# Design review: a nanobody against a RelE/ParE family toxin

The surface covered by this nanobody (VHH) was a mostly helical face of a type II toxin-antitoxin system RelE/ParE family toxin from *Thomasclavelia ramosa*. It combined a hydrophobic patch with polar and charged neighbours, and a few strand residues also contributed. All structures and binding effects described here were computed, and none was measured.

Target sequence: MDLNYKIEYTDSAINDLNHIVSYLSDYGNPMIITNFKNEIKRSLDNIKFFPKSHTIVFNQHGYDYYKLIIKNYIFIYHIDENNCKIIIFRIFHELEDYQNKLGY

Starting nanobody: QVQLVESGGGLVQPGGSLRLSCAASGFPFDLIAMSWVRQAPGEGFEWVSSINLFGWTQDGDSAKGRFTTSRDDAKNTLYLQMSNLQPEDTGVYYCATSRWFGRDPTYSSWGQGTQVTVSS

Co-folded model of the target and the binder:
Amino acid sequence: MDLNYKIEYTDSAINDLNHIVSYLSDYGNPMIITNFKNEIKRSLDNIKFFPKSHTIVFNQHGYDYYKLIIKNYIFIYHIDENNCKIIIFRIFHELEDYQNKLGY
Amino acid sequence: QVQLVESGGGLVQPGGSLRLSCAASGFPFDLIAMSWVRQAPGEGFEWVSSINLFGWTQDGDSAKGRFTTSRDDAKNTLYLQMSNLQPEDTGVYYCATSRWFGRDPTYSSWGQGTQVTVSS
């Protein structure tokens, strides 16, 4: 299926990413950030073609929320099919209790 | 040495459009968050928008719906496409590097600015 989904982001997801990138920048190794950037780009391109191929972790207000694992991070997203949008809702480190932080 | 050079400002009539550019050098541009900030005559600095290393943007209230921020990492260039310009958009527009992306950025380096004047 040739779908033209656009990736969008909540303010919370952008803030989550800011914390991650700030942490990695303090690490002092630009190769780590470059690898992180490339892995995220590749994975987000993949969900544009296969948006429903990942685990559903909860349902809220008519949306299924999916879990996408990229390296040490968990991306929570949902799909607005009527507008052909994939909304990145939150980003967590793999060791975080994201279910508790999401309130379920 | 970090260098940021804004261009593309000018005089435009209300409702008009302009595309600002910021040429960057001296740092790994493709890994650094960038912001547009403006200053109207006699006023303080106003955050316009920010863009991170993935091209994710956040817009200030003045920019929502009218301005589009983008980056070209191959050319080390930040862009601000402005449409439907109004006299209150008049001011000097700066690009800046920021340690923190979004609403509460801490700016590390600034350009010298480019003047945008919107008048009938």
């Amino acid at each position: 299926m040739d779908l033209n989904y656009k990736i969008e982001y909540t303010d919370s997801a952008i803030n989550d990413l800011n914390h991650i990138v700030s942490y990695l920048s303090d690490y002092g190794n630009p190769m780590i950030i470059t690898n992180f950037k490339n892995e995220i780009k590749r994975s987000l391109d993949n969900i544009k073609f296969f948006p429903k191929s990942h685990t559903i972790v909860f349902n809220q207000h008519g949306y299924d929320y999916y879990k996408l694992i990229i390296k040490n991070y968990i991306f929570i997203y949902h799909i607005d099919e009527n507008n052909c949008k994939i909304i990145i809702f939150r980003i967590f480190h793999e060791l975080e209790d994201y279910q508790n932080k999401l309130g379920y | 040495q970090v260098q940021l050079v804004e261009s593309g400002g000018g005089l435009v009539q209300p409702g008009g459009s302009l595309r600002l550019s910021c040429a960057a050098s001296g740092f790994p541009f493709d890994l650094i968050a960038m912001s547009w900030v403006r200053q109207a005559p006699g006023e303080g600095f106003e955050w316009v928008s920010s863009i991170n290393l993935f091209g994710w943007t956040q817009d200030g209230d003045s920019a929502k719906g009218r301005f589009t921020t983008s980056r070209d990492d191959a050319k080390n260039t930040l862009y601000l496409q402005m449409s439907n310009l109004q006299p209150e958009d008049t001011g000097v527009y700066y690009c800046a590097t920021s340690r923190w992306f979004g609403r509460d950025p801490t700016y590390s380096s600034w350009g010298q600015g480019t003047q945008v004047t919107v008048s009938s």

Residues are numbered sequentially along each chain, without an antibody numbering scheme.

In the starting model, Phe54 and Trp56 of the binder's CDR2 covered the target's hydrophobic patch around Ile14, Leu17 and Ile40, with Trp56 also reaching Ile91 and hydrogen bonding to Tyr9. The target's Lys37 made backbone hydrogen bonds with binder Asp30 and Leu53, and a salt bridge with framework Asp73. CDR3 lay along the target's helical stretch from Ile14 to Asp26. Each trial changed one residue of the incumbent, the best design up to that point, and was judged against it.

## The borders of the interface

Trial 1, Arg99Leu in CDR3, was predicted to be neutral. The arginine had formed a salt bridge with the target's Asp26, whereas leucine found no lasting partner. Binder Trp100 picked up a contact with target Val21, which may have offset the loss. The starting design remained the incumbent.

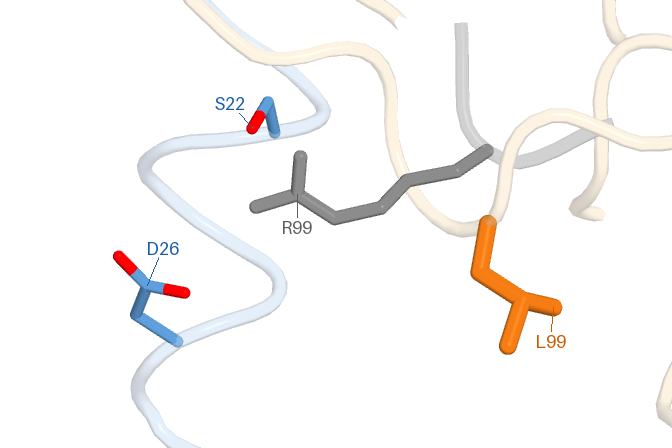
Arg99Leu is shown beside target Ser22 and Asp26, with the old side chain in gray, the new one in orange and target residues in blue. Dashes in these pictures mark polar contacts in a single prediction; the description keeps to bonds found in a majority of the models.

In trial 2, Leu31Met in CDR1 had a strongly negative predicted effect. Leucine had rested against the target's Pro30 and Ile33, and with methionine the model could not place the binder reliably. Both residues are hydrophobic, so the compact, branched shape of leucine may have mattered.

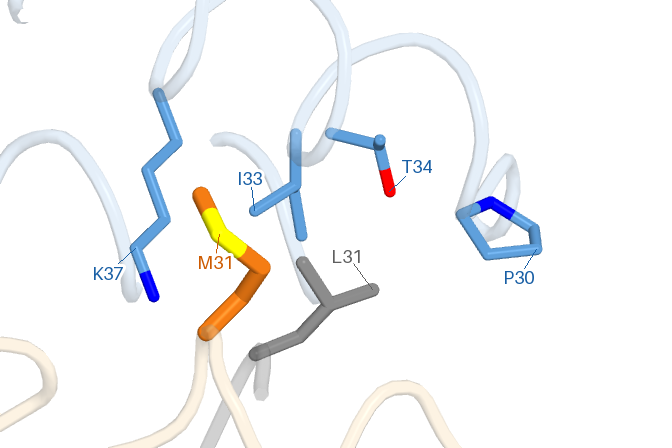
Leu31Met appears with target Pro30, Ile33, Thr34 and Lys37.

Trial 3 introduced Gln58His in CDR2 and underperformed in silico. Glutamine had lain against the target's Ile14, but the histidine variant had no dependable pose. A rigid, polar ring may have been a poor partner for that aliphatic side chain.

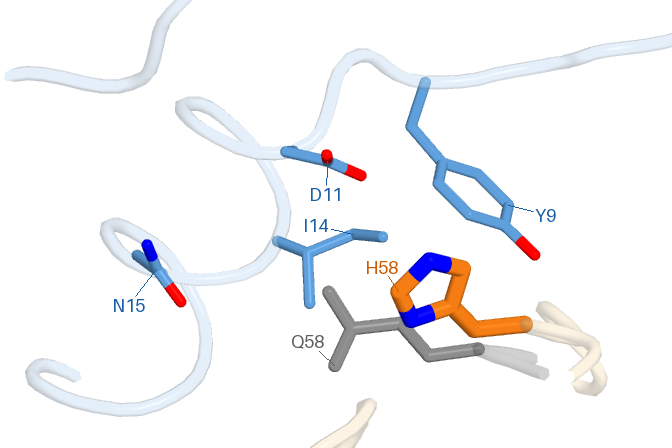
Gln58His is drawn near target Tyr9, Asp11, Ile14 and Asn15.

## CDR3 and CDR2 around the target's Asn18 and Leu17

Phe101Asp, the CDR3 mutation of trial 4, was predicted to be beneficial. Phenylalanine had contacted the target's Ile14 and Asn18 and made a backbone hydrogen bond with the latter, while aspartate only grazed His19. The gains came elsewhere: binder Asn52 hydrogen bonded to target Asn18, and target Ser22 gained packing from binder Arg99 and a backbone hydrogen bond with Trp100. The mutation apparently let the loops settle differently on the helix. This design became the incumbent.

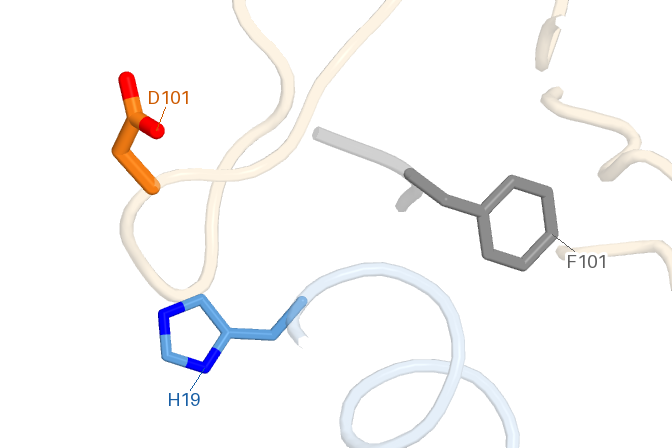
Phe101Asp is shown with target His19, the old binder laid onto the new pose.

With Leu53Trp in trial 5, the binder was much less likely to bind, by the model. This CDR2 leucine had packed against the target's Val21 and Lys37 and made a backbone hydrogen bond with Lys37. Tryptophan left the pose uncertain, plausibly because its indole was too large for the space.

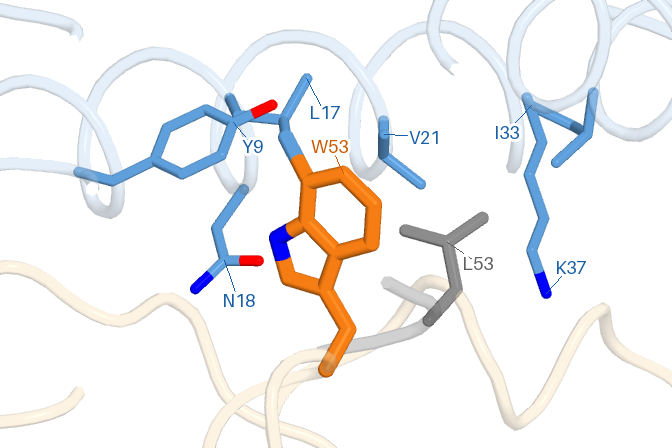
Leu53Trp is seen among target Tyr9, Leu17, Asn18, Val21, Ile33 and Lys37.

Trial 6, Asp101Ala, was inferior by the score. Alanine brushed the target's Asn15 and Asn18 in place of aspartate's marginal contact with His19. Binder Trp100 lost its backbone hydrogen bond with target Ser22, and binder Phe54 lost contact with target Lys41. A small side chain was therefore not enough, which suggested that aspartate itself helped to position the loop.

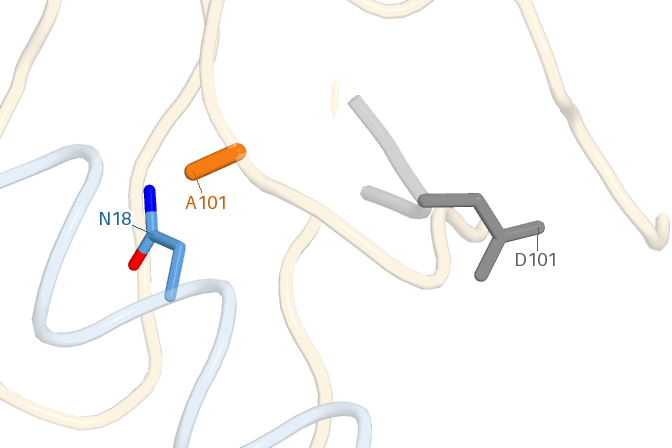
Asp101Ala is pictured by target Asn18, with the old binder superimposed on the new pose.

The predicted effect of Phe54Tyr in trial 7 was strongly negative. In the incumbent, the phenyl ring lay against the target's Leu17, Lys37, Ile40 and Lys41, and the tyrosine variant could not be placed with confidence. The added hydroxyl probably brought unwanted bulk and polarity to a site formed by aliphatic residues and lysine stems.

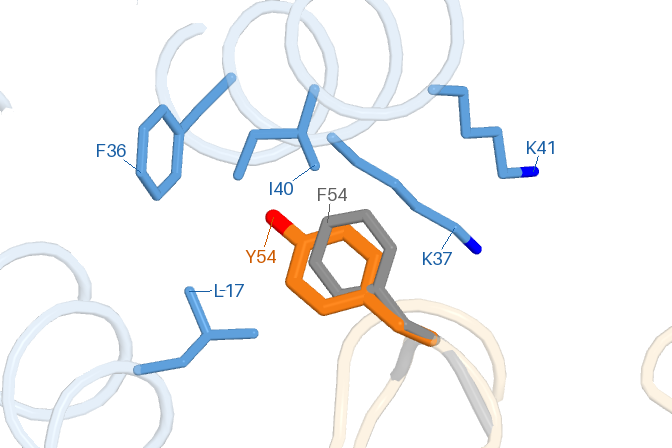
Phe54Tyr is shown with target Leu17, Phe36, Lys37, Ile40 and Lys41, the variant laid onto the earlier design's pose.

Trial 8 made the CDR3 mutation Trp100Thr, which was predicted to be deleterious. Threonine still touched the target's Asn18, as tryptophan had, but the backbone hydrogen bond with Ser22 disappeared. Binder Leu53 also stopped packing against target Lys37. The large ring may have steadied the way the binder sat on the helix.

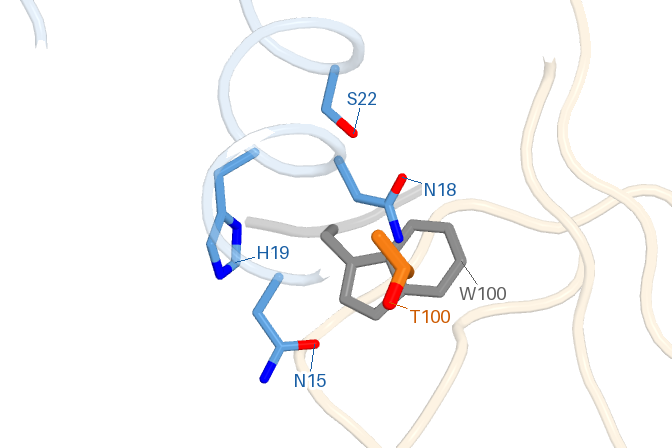
Trp100Thr appears alongside target Asn15, Asn18, His19 and Ser22.

## The polar edge at the target's Asp26 and the CDR2 contacts

Arg99Gly underperformed in silico in trial 9. The incumbent's arginine packed against the target's Ser22, hydrogen bonded to its backbone and paired with Asp26. Glycine kept only a faint touch on Ser22. Arginine had acquired contacts since trial 1, which could explain why losing it now carried a cost.

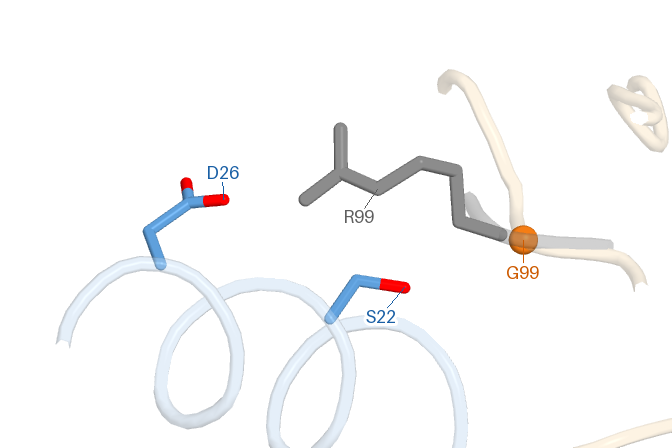
Arg99Gly is drawn with target Ser22 and Asp26.

In trial 10, Phe54Gln was far inferior by the score. The ring's packing against target Leu17, Lys37, Ile40 and Lys41 gave way to an unreliable pose. Glutamine is slimmer than tyrosine, so polarity was the likelier shared problem: burying an amide or hydroxyl without a hydrogen-bonding partner is costly.

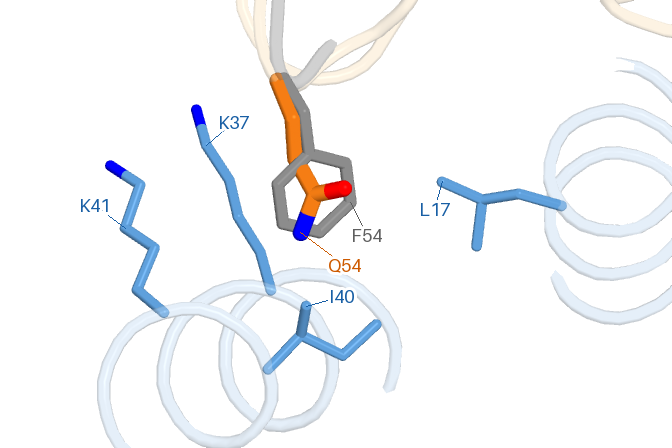
Phe54Gln is overlaid on the earlier design's pose, near target Leu17, Lys37, Ile40 and Lys41.

Trial 11 tested Arg99Trp, and its predicted effect was negative. Tryptophan preserved packing against the target's Ser22 but lost both the hydrogen bond to that residue's backbone and the salt bridge with Asp26. Bulk alone did not seem to replace those polar interactions.

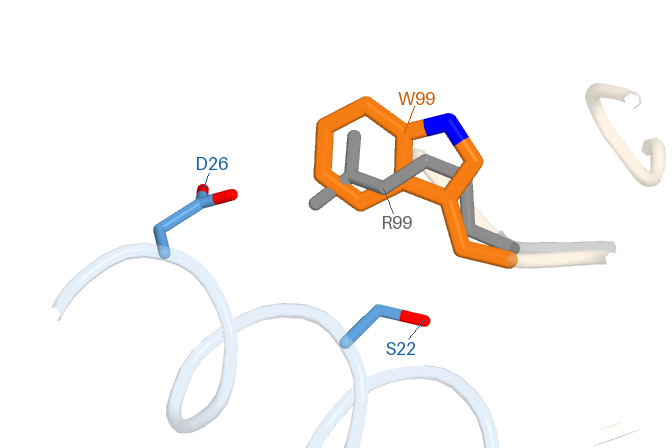
Arg99Trp is shown next to target Ser22 and Asp26.

Asn52Ser, in CDR2, was predicted to be highly deleterious in trial 12. Asparagine had hydrogen bonded to the target's Asn18, which the shorter serine scarcely reached. The losses spread along the loop: binder Leu53 and Phe54 stopped packing against target Lys37 and Lys41, respectively, and binder Trp56 lost its hydrogen bond to target Tyr9. Asn52 thus appeared to hold CDR2 in register.

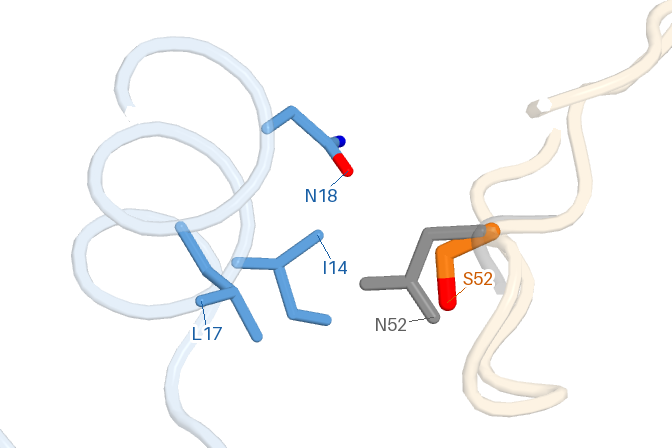
Asn52Ser is seen with target Ile14, Leu17 and Asn18.

By the model, Arg99Pro in trial 13 left the binder far less likely to bind. Arginine's interactions with the target's Ser22 and Asp26 were removed, and no trustworthy pose emerged. Proline also restricts the backbone and lacks an amide hydrogen, so it may have distorted CDR3.

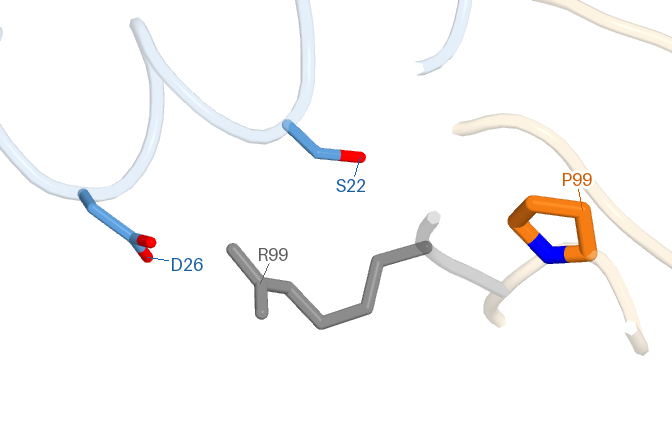
Arg99Pro is shown by target Ser22 and Asp26, with the variant placed on the earlier design's pose.

## The target's hydrophobic patch from Ile14 to Ile40

Trial 14, Gln58Leu, outperformed the incumbent in silico by a wide margin. Glutamine had been touching the target's Ile14 and hydrogen bonding to Asn15. Leucine gave up that bond and packed against both Ile14 and Asp11. Together with the histidine result, this suggested that nonpolar cover for Ile14 was worth more than a surface hydrogen bond, for which water competes. The new incumbent carried Phe101Asp + Gln58Leu.

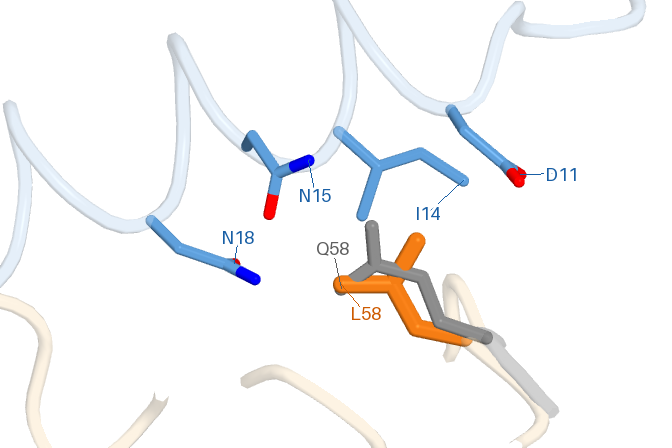
Gln58Leu appears with target Asp11, Ile14, Asn15 and Asn18.

Phe54Leu had a positive predicted effect in trial 15. Leucine contacted the same target residues as phenylalanine, namely Leu17, Lys37, Ile40 and Lys41, and binder Arg99 gained a hydrogen bond to target Ser25. The unchanged local contacts did not explain the gain, although a smaller nonpolar side chain may have seated more easily. The incumbent became Phe101Asp + Gln58Leu + Phe54Leu.

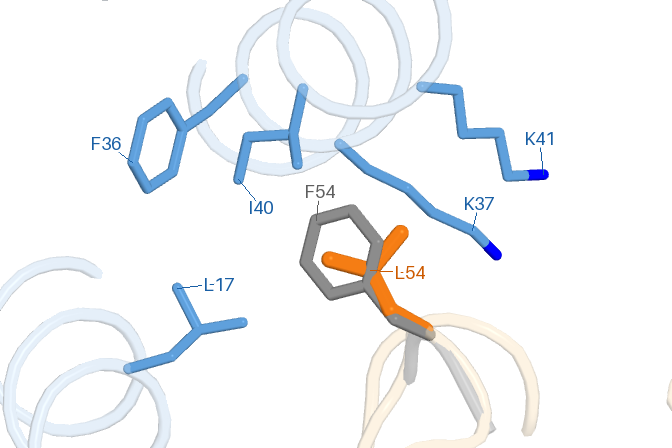
Phe54Leu is drawn among target Leu17, Phe36, Lys37, Ile40 and Lys41.

## The target's helical surface around Val21 and Ser22

In trial 16, Arg99Ile was inferior by the score. Arginine had engaged the target's Ser22, Ser25 and Asp26, while isoleucine made only glancing contact with Ser22. A short nonpolar side chain could supply neither the hydrogen bonds nor the charge that this edge now seemed to reward.

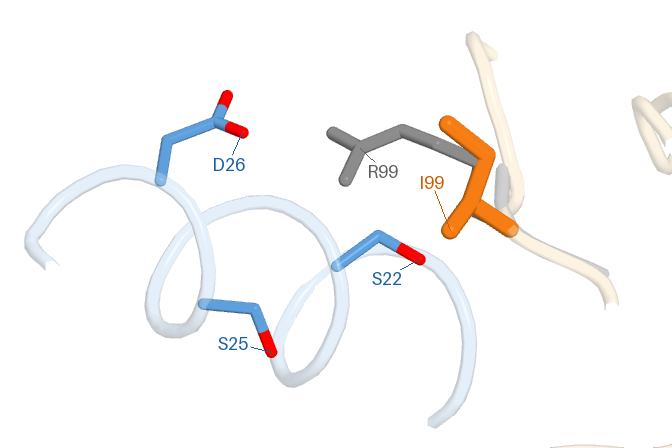
Arg99Ile is pictured with target Ser22, Ser25 and Asp26.

Trial 17 brought Leu53Lys, which was predicted to be strongly deleterious. Leucine had fitted against the target's Val21 and Lys37, and the lysine variant had no well-defined pose. A positive charge beside a valine and another lysine was probably unfavorable. With the tryptophan result, this pointed to a need for a medium-sized nonpolar residue.

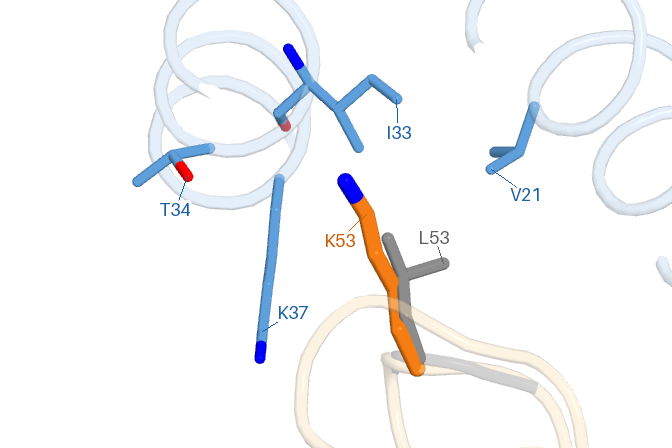
Leu53Lys is laid onto the earlier design's pose, with target Val21, Ile33, Thr34 and Lys37.

Asp101Tyr, in trial 18, underperformed heavily in silico. Aspartate had been sitting close to the like charge of the target's Asp26, and tyrosine removed that pairing but hardly touched the target, only skimming Asn15. Target Ser22 lost its packing with binder Arg99 and its backbone hydrogen bond with Trp100. As with alanine, the cost seemed to come through the positioning of neighbouring residues.

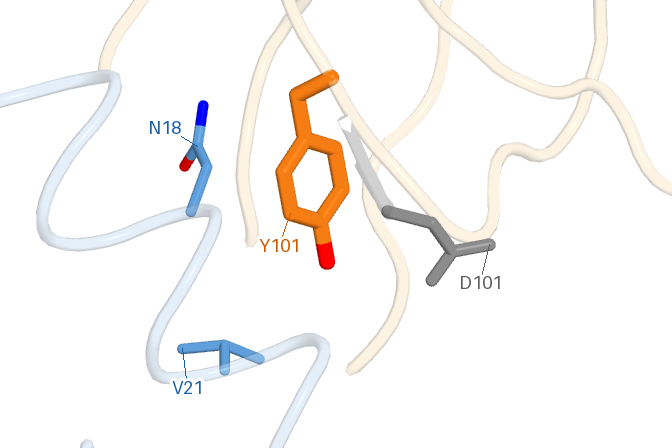
Asp101Tyr is shown with target Asn18 and Val21, the old binder laid onto the new pose.

## The resulting complex

The best design was that of trial 15, Phe54Leu + Gln58Leu + Phe101Asp. It was far superior to the starting nanobody by the score, and its interface was modelled with confidence.

Final nanobody: QVQLVESGGGLVQPGGSLRLSCAASGFPFDLIAMSWVRQAPGEGFEWVSSINLLGWTLDGDSAKGRFTTSRDDAKNTLYLQMSNLQPEDTGVYYCATSRWDGRDPTYSSWGQGTQVTVSS

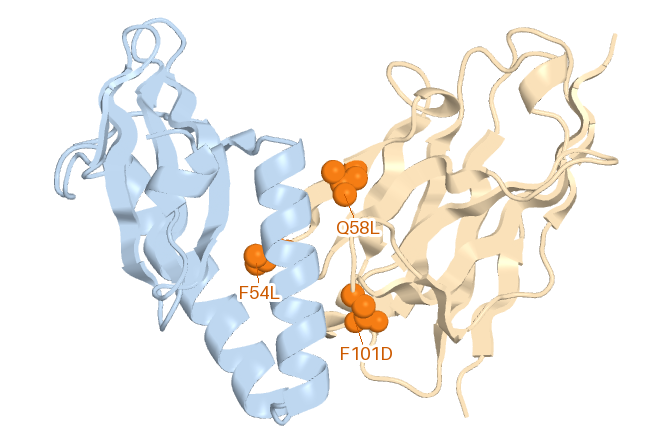
The whole final complex is shown with the target in pale blue, the binder in pale orange and the side chains that differ from the start as orange spheres.

## What the predictions favored on this target

The predictions favored nonpolar side chains of moderate size on the target's hydrophobic surface. Leucine was the best residue tried at binder position 54 against target Leu17 and Ile40, at 58 against Ile14, at 53 against Val21 and Lys37, and at 31 against Pro30 and Ile33. Binder Trp56, on target Tyr9 and Ile91, and binder Asp30 and Asp73, around target Lys37, also contacted the target in the final model but were never varied.

On the polar side, the model preferred binder Asn52 to reach target Asn18, the large Trp100 against the helix, and, once Asp101 was present, Arg99 to engage target Ser22, Ser25 and Asp26. Aspartate at 101 did better than phenylalanine, alanine or tyrosine despite the nearby negative charge, apparently by supporting its neighbours' contacts.

The computed results argued against polar groups at binder position 54, extra bulk or positive charge at 53, methionine at 31 and histidine at 58. They also argued against shortening the side chain at 52 or 100, and against proline at 99.